# A nanobody against a flavodoxin loop surface, swap by swap

A phenylalanine in a loop of our target offers a binder a flat, hydrophobic ring to gather around. The target is flavodoxin from a Clostridiales bacterium, possibly one domain of it, and the binder is a nanobody of 118 residues.

Target sequence: MNVGIIIFSRTGNTLSVAEKVRDACLAQGHTAVIERISAENEDPNSKLPVRLKNAPDPVRFDAVIFGAPVQGFSLSPIVKAYLTQIPQITGKEVGCFVTQHFPKPWMGGKQAAKQMCSLCQSKGVVVAEIGIINWMNKSRKGQIDDVASMLSRIGG

Starting nanobody: QVQLVETGGGLVQPGGSLKLSCAASGSSFSFGYMGWYRQAPGKQRELVATMFIDGEIFSEDSVKGRFTISRDNAKNTVYLQMNSLKPEDTAVYYCNAASMENPGFDYWGQGTQVTVSS

Structure prediction before any mutation:
């Protein structure tokens, strides 16, 4: 399948996970590319409305994997804005992952994952698989490997 | 408008101590966590310690036993007591906080310099 891995990453943590997901997708025989979301103002303190600078088109791909950081117990506002403005993606295979700093998913990762699933549902898809990576967890490498393996089976 | 202000940085000799403070202003809500990150020149910003409102603490292994985080929730203030300081602790220390009552914001201070010089 032609897989798009569409992410926002401010500190590089989400990008690091996306790279492992891409490599796992390639090993499964998919075509996989990472596409980055960016905004004109990425300051996490800002209350200004999000204005996207780069918003990759998910329609180009057979399958899409969305990746986002947690910000303030919640899904990144930049990823929220992106998922809100994309076209309907009905019929595509969709997976997701979120990255958070702290080891327990209920500290922000579960909320961000729920928000991401709801936004995807509003665009005509049910998210098949969603991963949560806890950056400060001692088992982080294993979490990343498991999430990458799970998401690499998209469409299968 | 929420503002985090760090104080207590400075120059200290190895083995010395400093206490950092970070007070939050402009908020009518409490913070689910408050904590400290640091960034040495040419390095990525890294977690030092974070304290959740329920008292749970996460800290980096290299500072365990030397640094103690505490909070005064009534003052929306977090502290970092740094003992047995080493040259490798030299960095800008940033206060960080987030609230479940105002989700989606990841507040950062401007930073305070800590220099440990032999």

Numbering runs sequentially along each chain and follows no antibody scheme. All structures here are modeled, and every effect on binding is an estimate that no experiment has tested.

That phenylalanine is the target's F73, met at the start by binder residues Y33, A98 and M100. Another target ring, F102, lies against the binder's Y33, T50, F52 and F58. The binder's CDR3 loop also forms backbone hydrogen bonds with target P44, Q71 and G72. Each variant makes one swap in the current lead, which is initially the starting nanobody.

## P103->R

Swapping the binder's CDR3 residue P103 for arginine gives a predicted loss. The proline only grazes target G72 and S74, and the variant has no reliable pose to inspect. A long, positive side chain may be unwelcome near target K80. The starting design remains the lead.

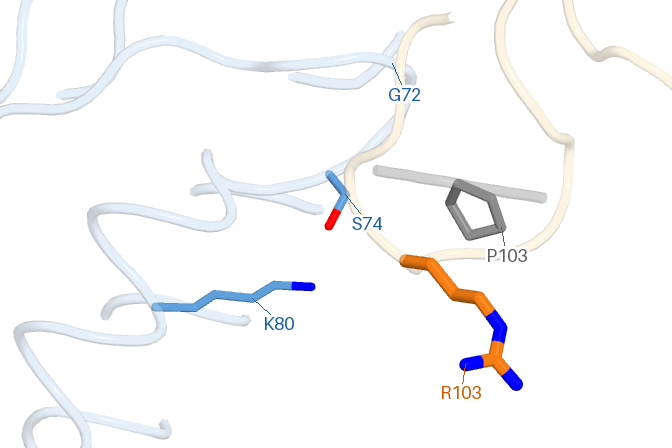
Binder swap P103->R near target G72, S74 and K80, with the old side chain in gray, the new one in orange and target residues in blue. Dashes in these pictures mark polar contacts in a single prediction; the discussion ignores those that don't recur across predictions.

## S99->W

With S99->W, also in CDR3, the nanobody is less likely to bind, by the model. The serine brushes target G72 and F73. An indole ring could in principle stack on F73, but no dependable complex emerges, perhaps because there is too little room. Serine stays.

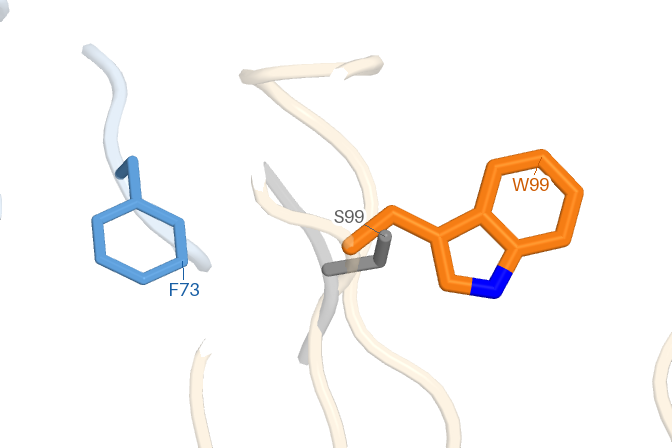
Binder swap S99->W beside target F73.

## M100->R

Predicted affinity rises with M100->R in CDR3. Methionine rests against target F73; arginine keeps that contact and adds a hydrogen bond to the backbone of target W106. Its hydrocarbon stem suits a ring while its charged tip can donate to a carbonyl, a pairing that plausibly explains the gain. Elsewhere, binder F52 now reaches target F73, and binder F58 reaches target M107 and M136. This variant becomes the current lead.

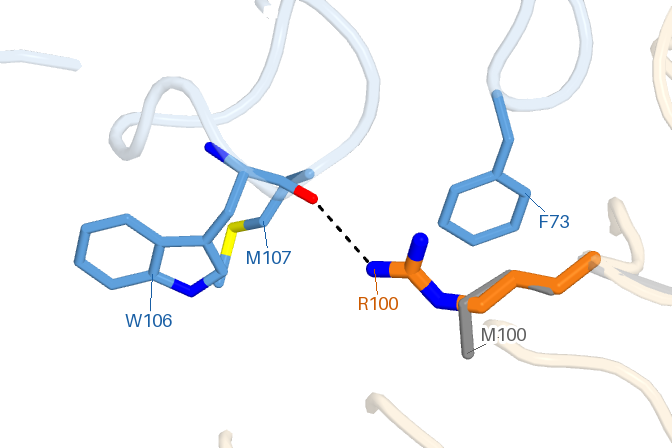
Binder swap M100->R with target F73, W106 and M107.

## Y107->N

The swap Y107->N, at the end of CDR3, scores far below the current lead. The tyrosine has only a glancing contact with target N45, which hardly explains why the variant cannot be placed with confidence. The ring may help support the binder's own loop, and it is retained.

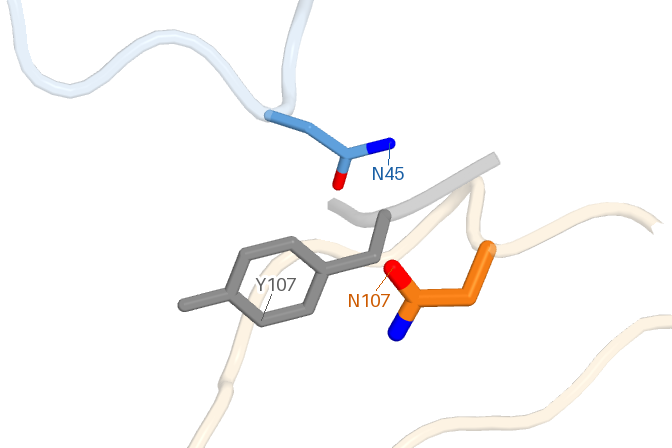
Binder swap Y107->N near target N45.

## F105->Y

Predicted affinity is essentially unchanged by F105->Y in CDR3. Phenylalanine lies against target S46 and K47, whereas tyrosine touches only K47. The added hydroxyl finds no hydrogen bond with the target, so it appears tolerated but idle. The current lead keeps F105.

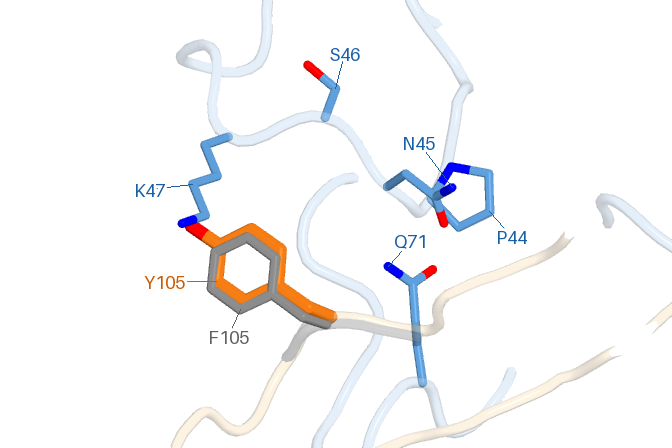
Binder swap F105->Y with target P44, N45, S46, K47 and Q71.

## G32->Y

In CDR1, G32->Y brings a large predicted loss. Glycine sits just within reach of target F73, and the tyrosine variant yields no trustworthy pose. A bulky ring may crowd this approach or disturb a backbone shape that glycine permits. The swap is dropped.

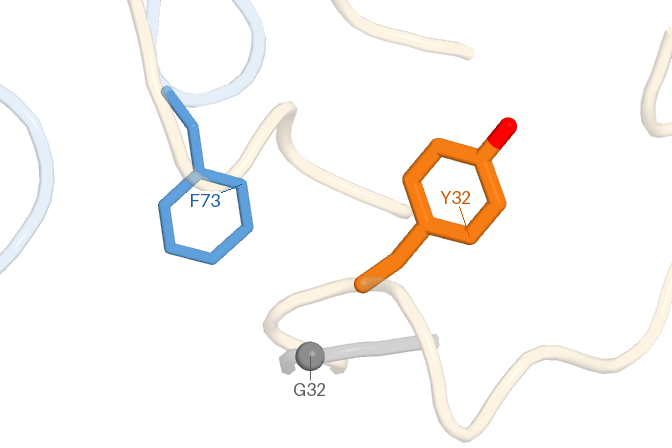
Binder swap G32->Y near target F73, with the variant laid onto the earlier design's pose.

## G104->P

The CDR3 variant G104->P is predicted to bind far worse. The glycine's backbone hydrogen-bonds to target Q71 and to the backbone of G72, while the proline variant has no credible pose. Proline lacks an amide hydrogen and restricts backbone angles, either of which could spoil this close approach. Glycine stays.

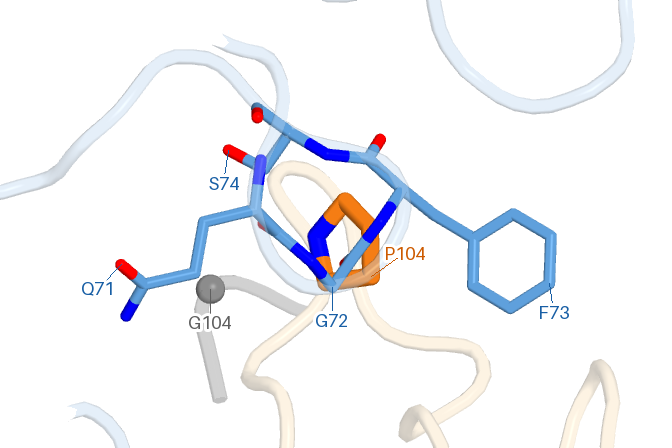
Binder swap G104->P with target Q71, G72, F73 and S74, the variant laid onto the earlier design's pose.

## A98->S

Predicted affinity falls sharply with A98->S, at the base of CDR3. Alanine's methyl group nestles against target G72 and F73; with serine, the complex is no longer modeled with confidence. The likely cost is burying a hydroxyl in a snug, nonpolar spot where it sheds water without finding a partner. A98 is kept.

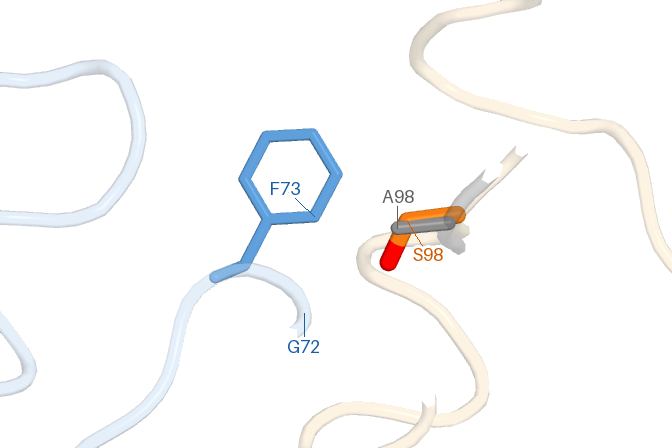
Binder swap A98->S against target G72 and F73.

## G104->N

G104->N in CDR3 scores about level with the current lead. Glycine's backbone bonds to target Q71 and G72 give way to asparagine's hydrogen bonds with target S74 and K80. Binder P103 gains backbone bonds to target F73 and S74, while binder D106 loses its bond to target P44.

This looks like an even trade. It also suggests that proline's trouble here comes from its unusual backbone, since another side chain can be accommodated. The lead is unchanged.

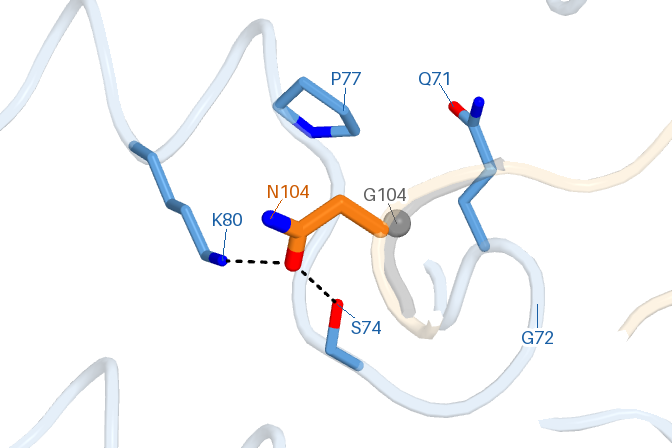
Binder swap G104->N with target Q71, G72, S74, P77 and K80.

## P103->L

Leucine at CDR3 position 103, P103->L, is predicted to bind worse. Where proline grazes target G72 and S74, leucine also skims F73 and Q111 without settling against any of them. Binder F52 loses target F73 and binder F58 loses target M107, although binder E56 gains a salt bridge to target K104. The added bulk seems to unsettle packing elsewhere, and proline stays.

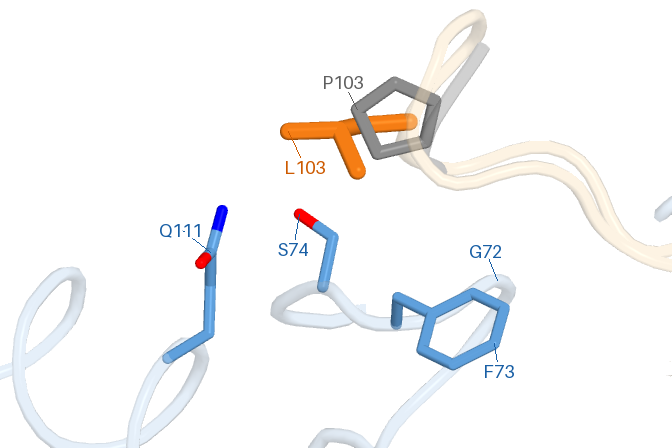
Binder swap P103->L with target G72, F73, S74 and Q111.

## R100->V

R100->V in CDR3 makes the nanobody much less likely to bind, by the model. Arginine spans from the ring of target F73 to the backbone of W106, whereas the valine variant has no convincing pose. A short, branched side chain probably lacks the reach, and it has no hydrogen bond donor. Arginine remains.

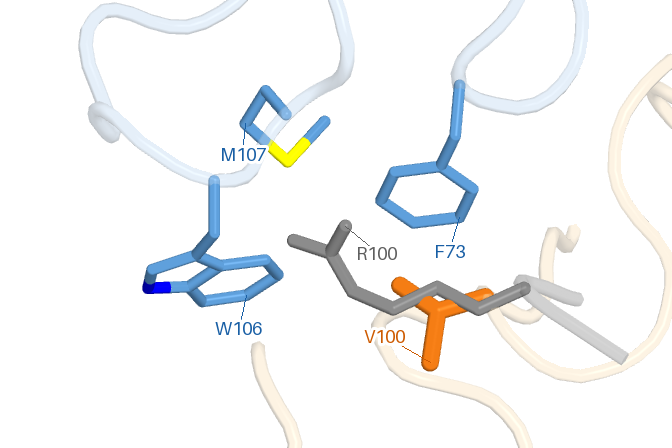
Binder swap R100->V with target F73, W106 and M107.

## F52->I

In CDR2, F52->I scores below the current lead. Phenylalanine contacts target F73, F102 and M107; isoleucine keeps F102 and picks up W106 but lets the others go. Binder neighbors adjust: Y33 meets target M107, F58 trades target M107 for F102, and E56 pairs with target K104. A broad ring seems better able to bridge the target's phenylalanines, and F52 stays.

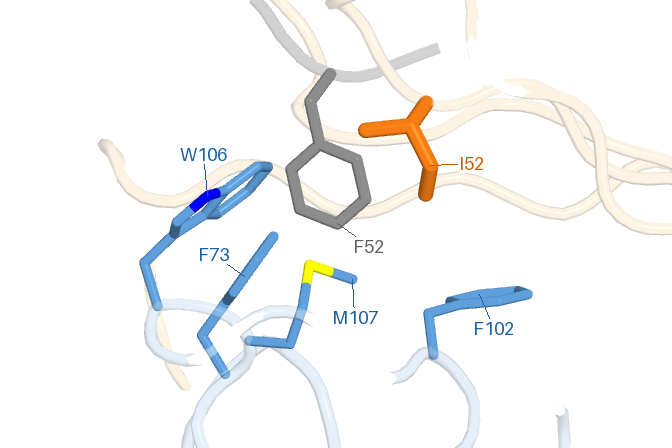
Binder swap F52->I with target F73, F102, W106 and M107.

## R100->L

Another CDR3 swap, R100->L, gives a large predicted loss. Arginine's contacts with target F73 and W106 have no reliably modeled counterpart in this variant. Leucine, valine and the original methionine are all nonpolar and all score below arginine, so hydrophobicity alone seems insufficient. Methionine does support a pose, hinting that unbranched length matters too. R100 is retained.

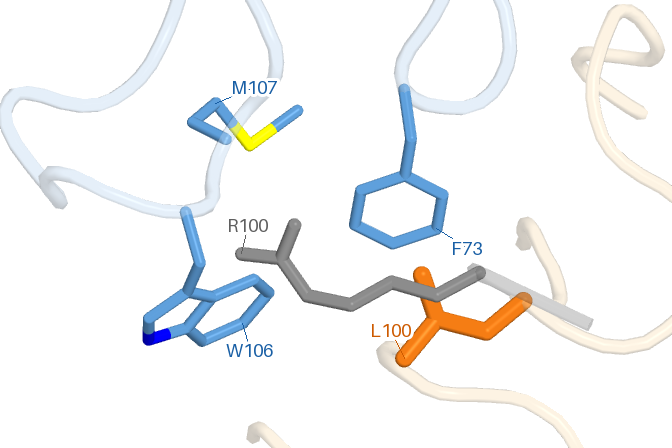
Binder swap R100->L with target F73, W106 and M107.

## F58->Y

Predicted affinity falls with F58->Y in CDR2. Phenylalanine lies on target P103, M107 and M136, while tyrosine shifts to F102 and P103, leaving both methionines. A hydroxyl may be a poor match for this greasy patch.

Binder Y37 also loses its packing on target H101. Binder E56 gains the salt bridge to target K104 and binder R45 moves away from the like charge of target R10, but these apparently do not compensate. The swap is set aside.

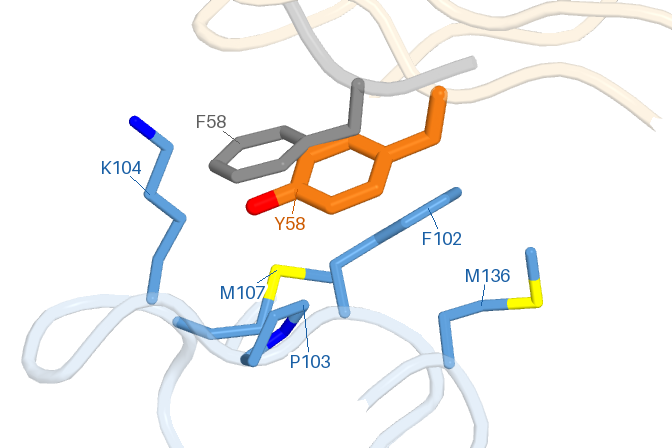
Binder swap F58->Y with target F102, P103, K104, M107 and M136.

## F58->V

At the same CDR2 position, F58->V gives a predicted gain. Valine keeps phenylalanine's contacts with target P103, M107 and M136, and binder E56 now rests against target M107 too. Taken with tyrosine, this suggests that the patch wants a compact nonpolar group, which may let the surfaces sit closer. The variant, carrying R100 and V58, becomes the current lead.

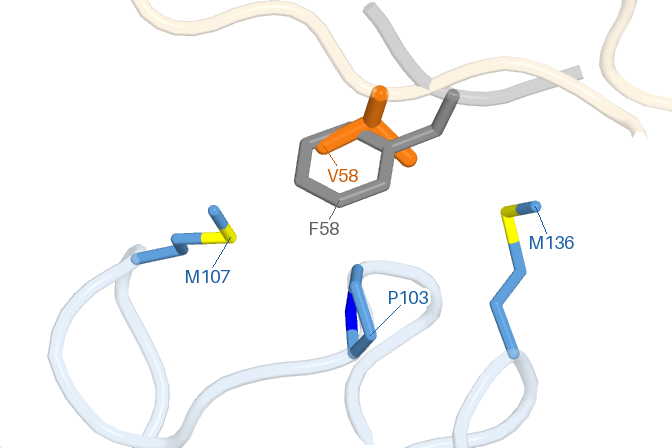
Binder swap F58->V with target P103, M107 and M136.

## P103->N

With P103->N in CDR3, the nanobody is predicted to bind better. Proline only brushes target G72 and S74, whereas asparagine's backbone hydrogen-bonds to S74. Binder Y33 gains target G72, V58 gains target F102, and the backbone of R100 bonds to target Q111. Binder Y37 leaves target H101, and binder G104 gives up its bonds to target Q71 and G72.

The new bond uses the backbone, so the benefit may lie in loop shape. Removing proline is not enough, since arginine and leucine both score lower, though on earlier leads. A smaller, neutral polar residue may let the loop resettle without crowding. The swap is carried forward.

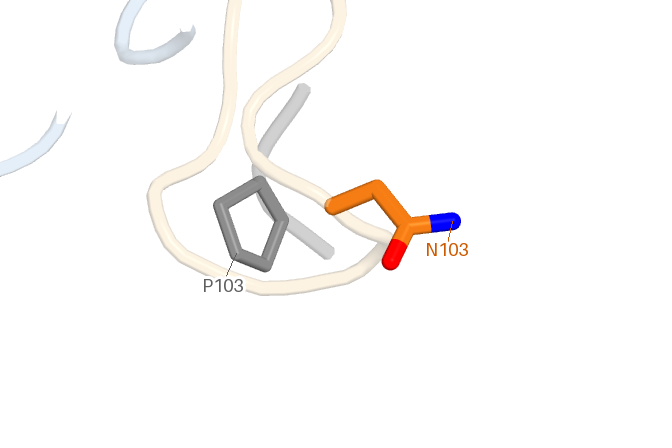
Binder swap P103->N, with the old binder laid onto the new pose and no target residue close enough to be drawn.

## The resulting design

The best design combines M100->R, F58->V and P103->N. It is predicted to bind far better than the start, with moderate confidence in the modeled interface.

Final nanobody: QVQLVETGGGLVQPGGSLKLSCAASGSSFSFGYMGWYRQAPGKQRELVATMFIDGEIVSEDSVKGRFTISRDNAKNTVYLQMNSLKPEDTAVYYCNAASRENNGFDYWGQGTQVTVSS

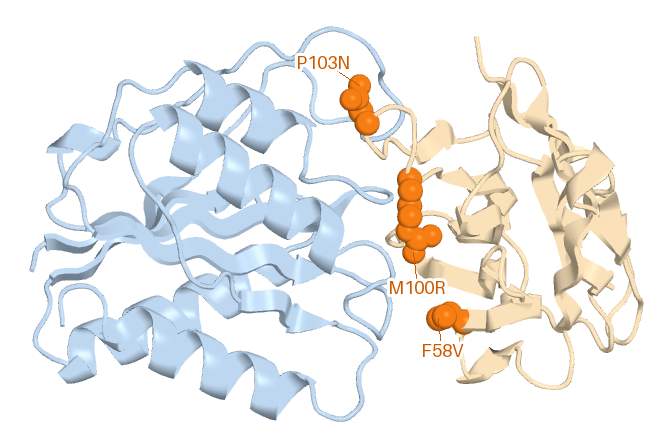
The whole final complex, with the target in pale blue, the binder in pale orange and side chains that differ from the start as orange spheres.

## What this target wants

The predictions favor close, largely nonpolar cover for target F73 and F102. Binder Y33 touches both rings, F52 does better as an aromatic than as isoleucine, and A98 supplies a small nonpolar contact. At binder position 100 they favor arginine, which lies along target F73 and reaches the backbone of W106. Over target P103, M107 and M136, they favor a compact valine at binder position 58.

Along target residues 71 to 74, the models favor an adaptable CDR3 that can make backbone hydrogen bonds, with asparagine at 103 and glycine at 104, where asparagine is also tolerated on an earlier lead. Binder Y107 is worth keeping, and either phenylalanine or tyrosine serves at 105.

The predictions disfavor large rings at binder positions 32 and 99, added hydroxyls at 58 and 98, branched nonpolar residues at 100, arginine or leucine at 103, and proline at 104. The salt bridge from binder E56 to target K104 appears in both the final design and several lower-scoring variants, so the models give no reason to pursue it at the expense of hydrophobic fit.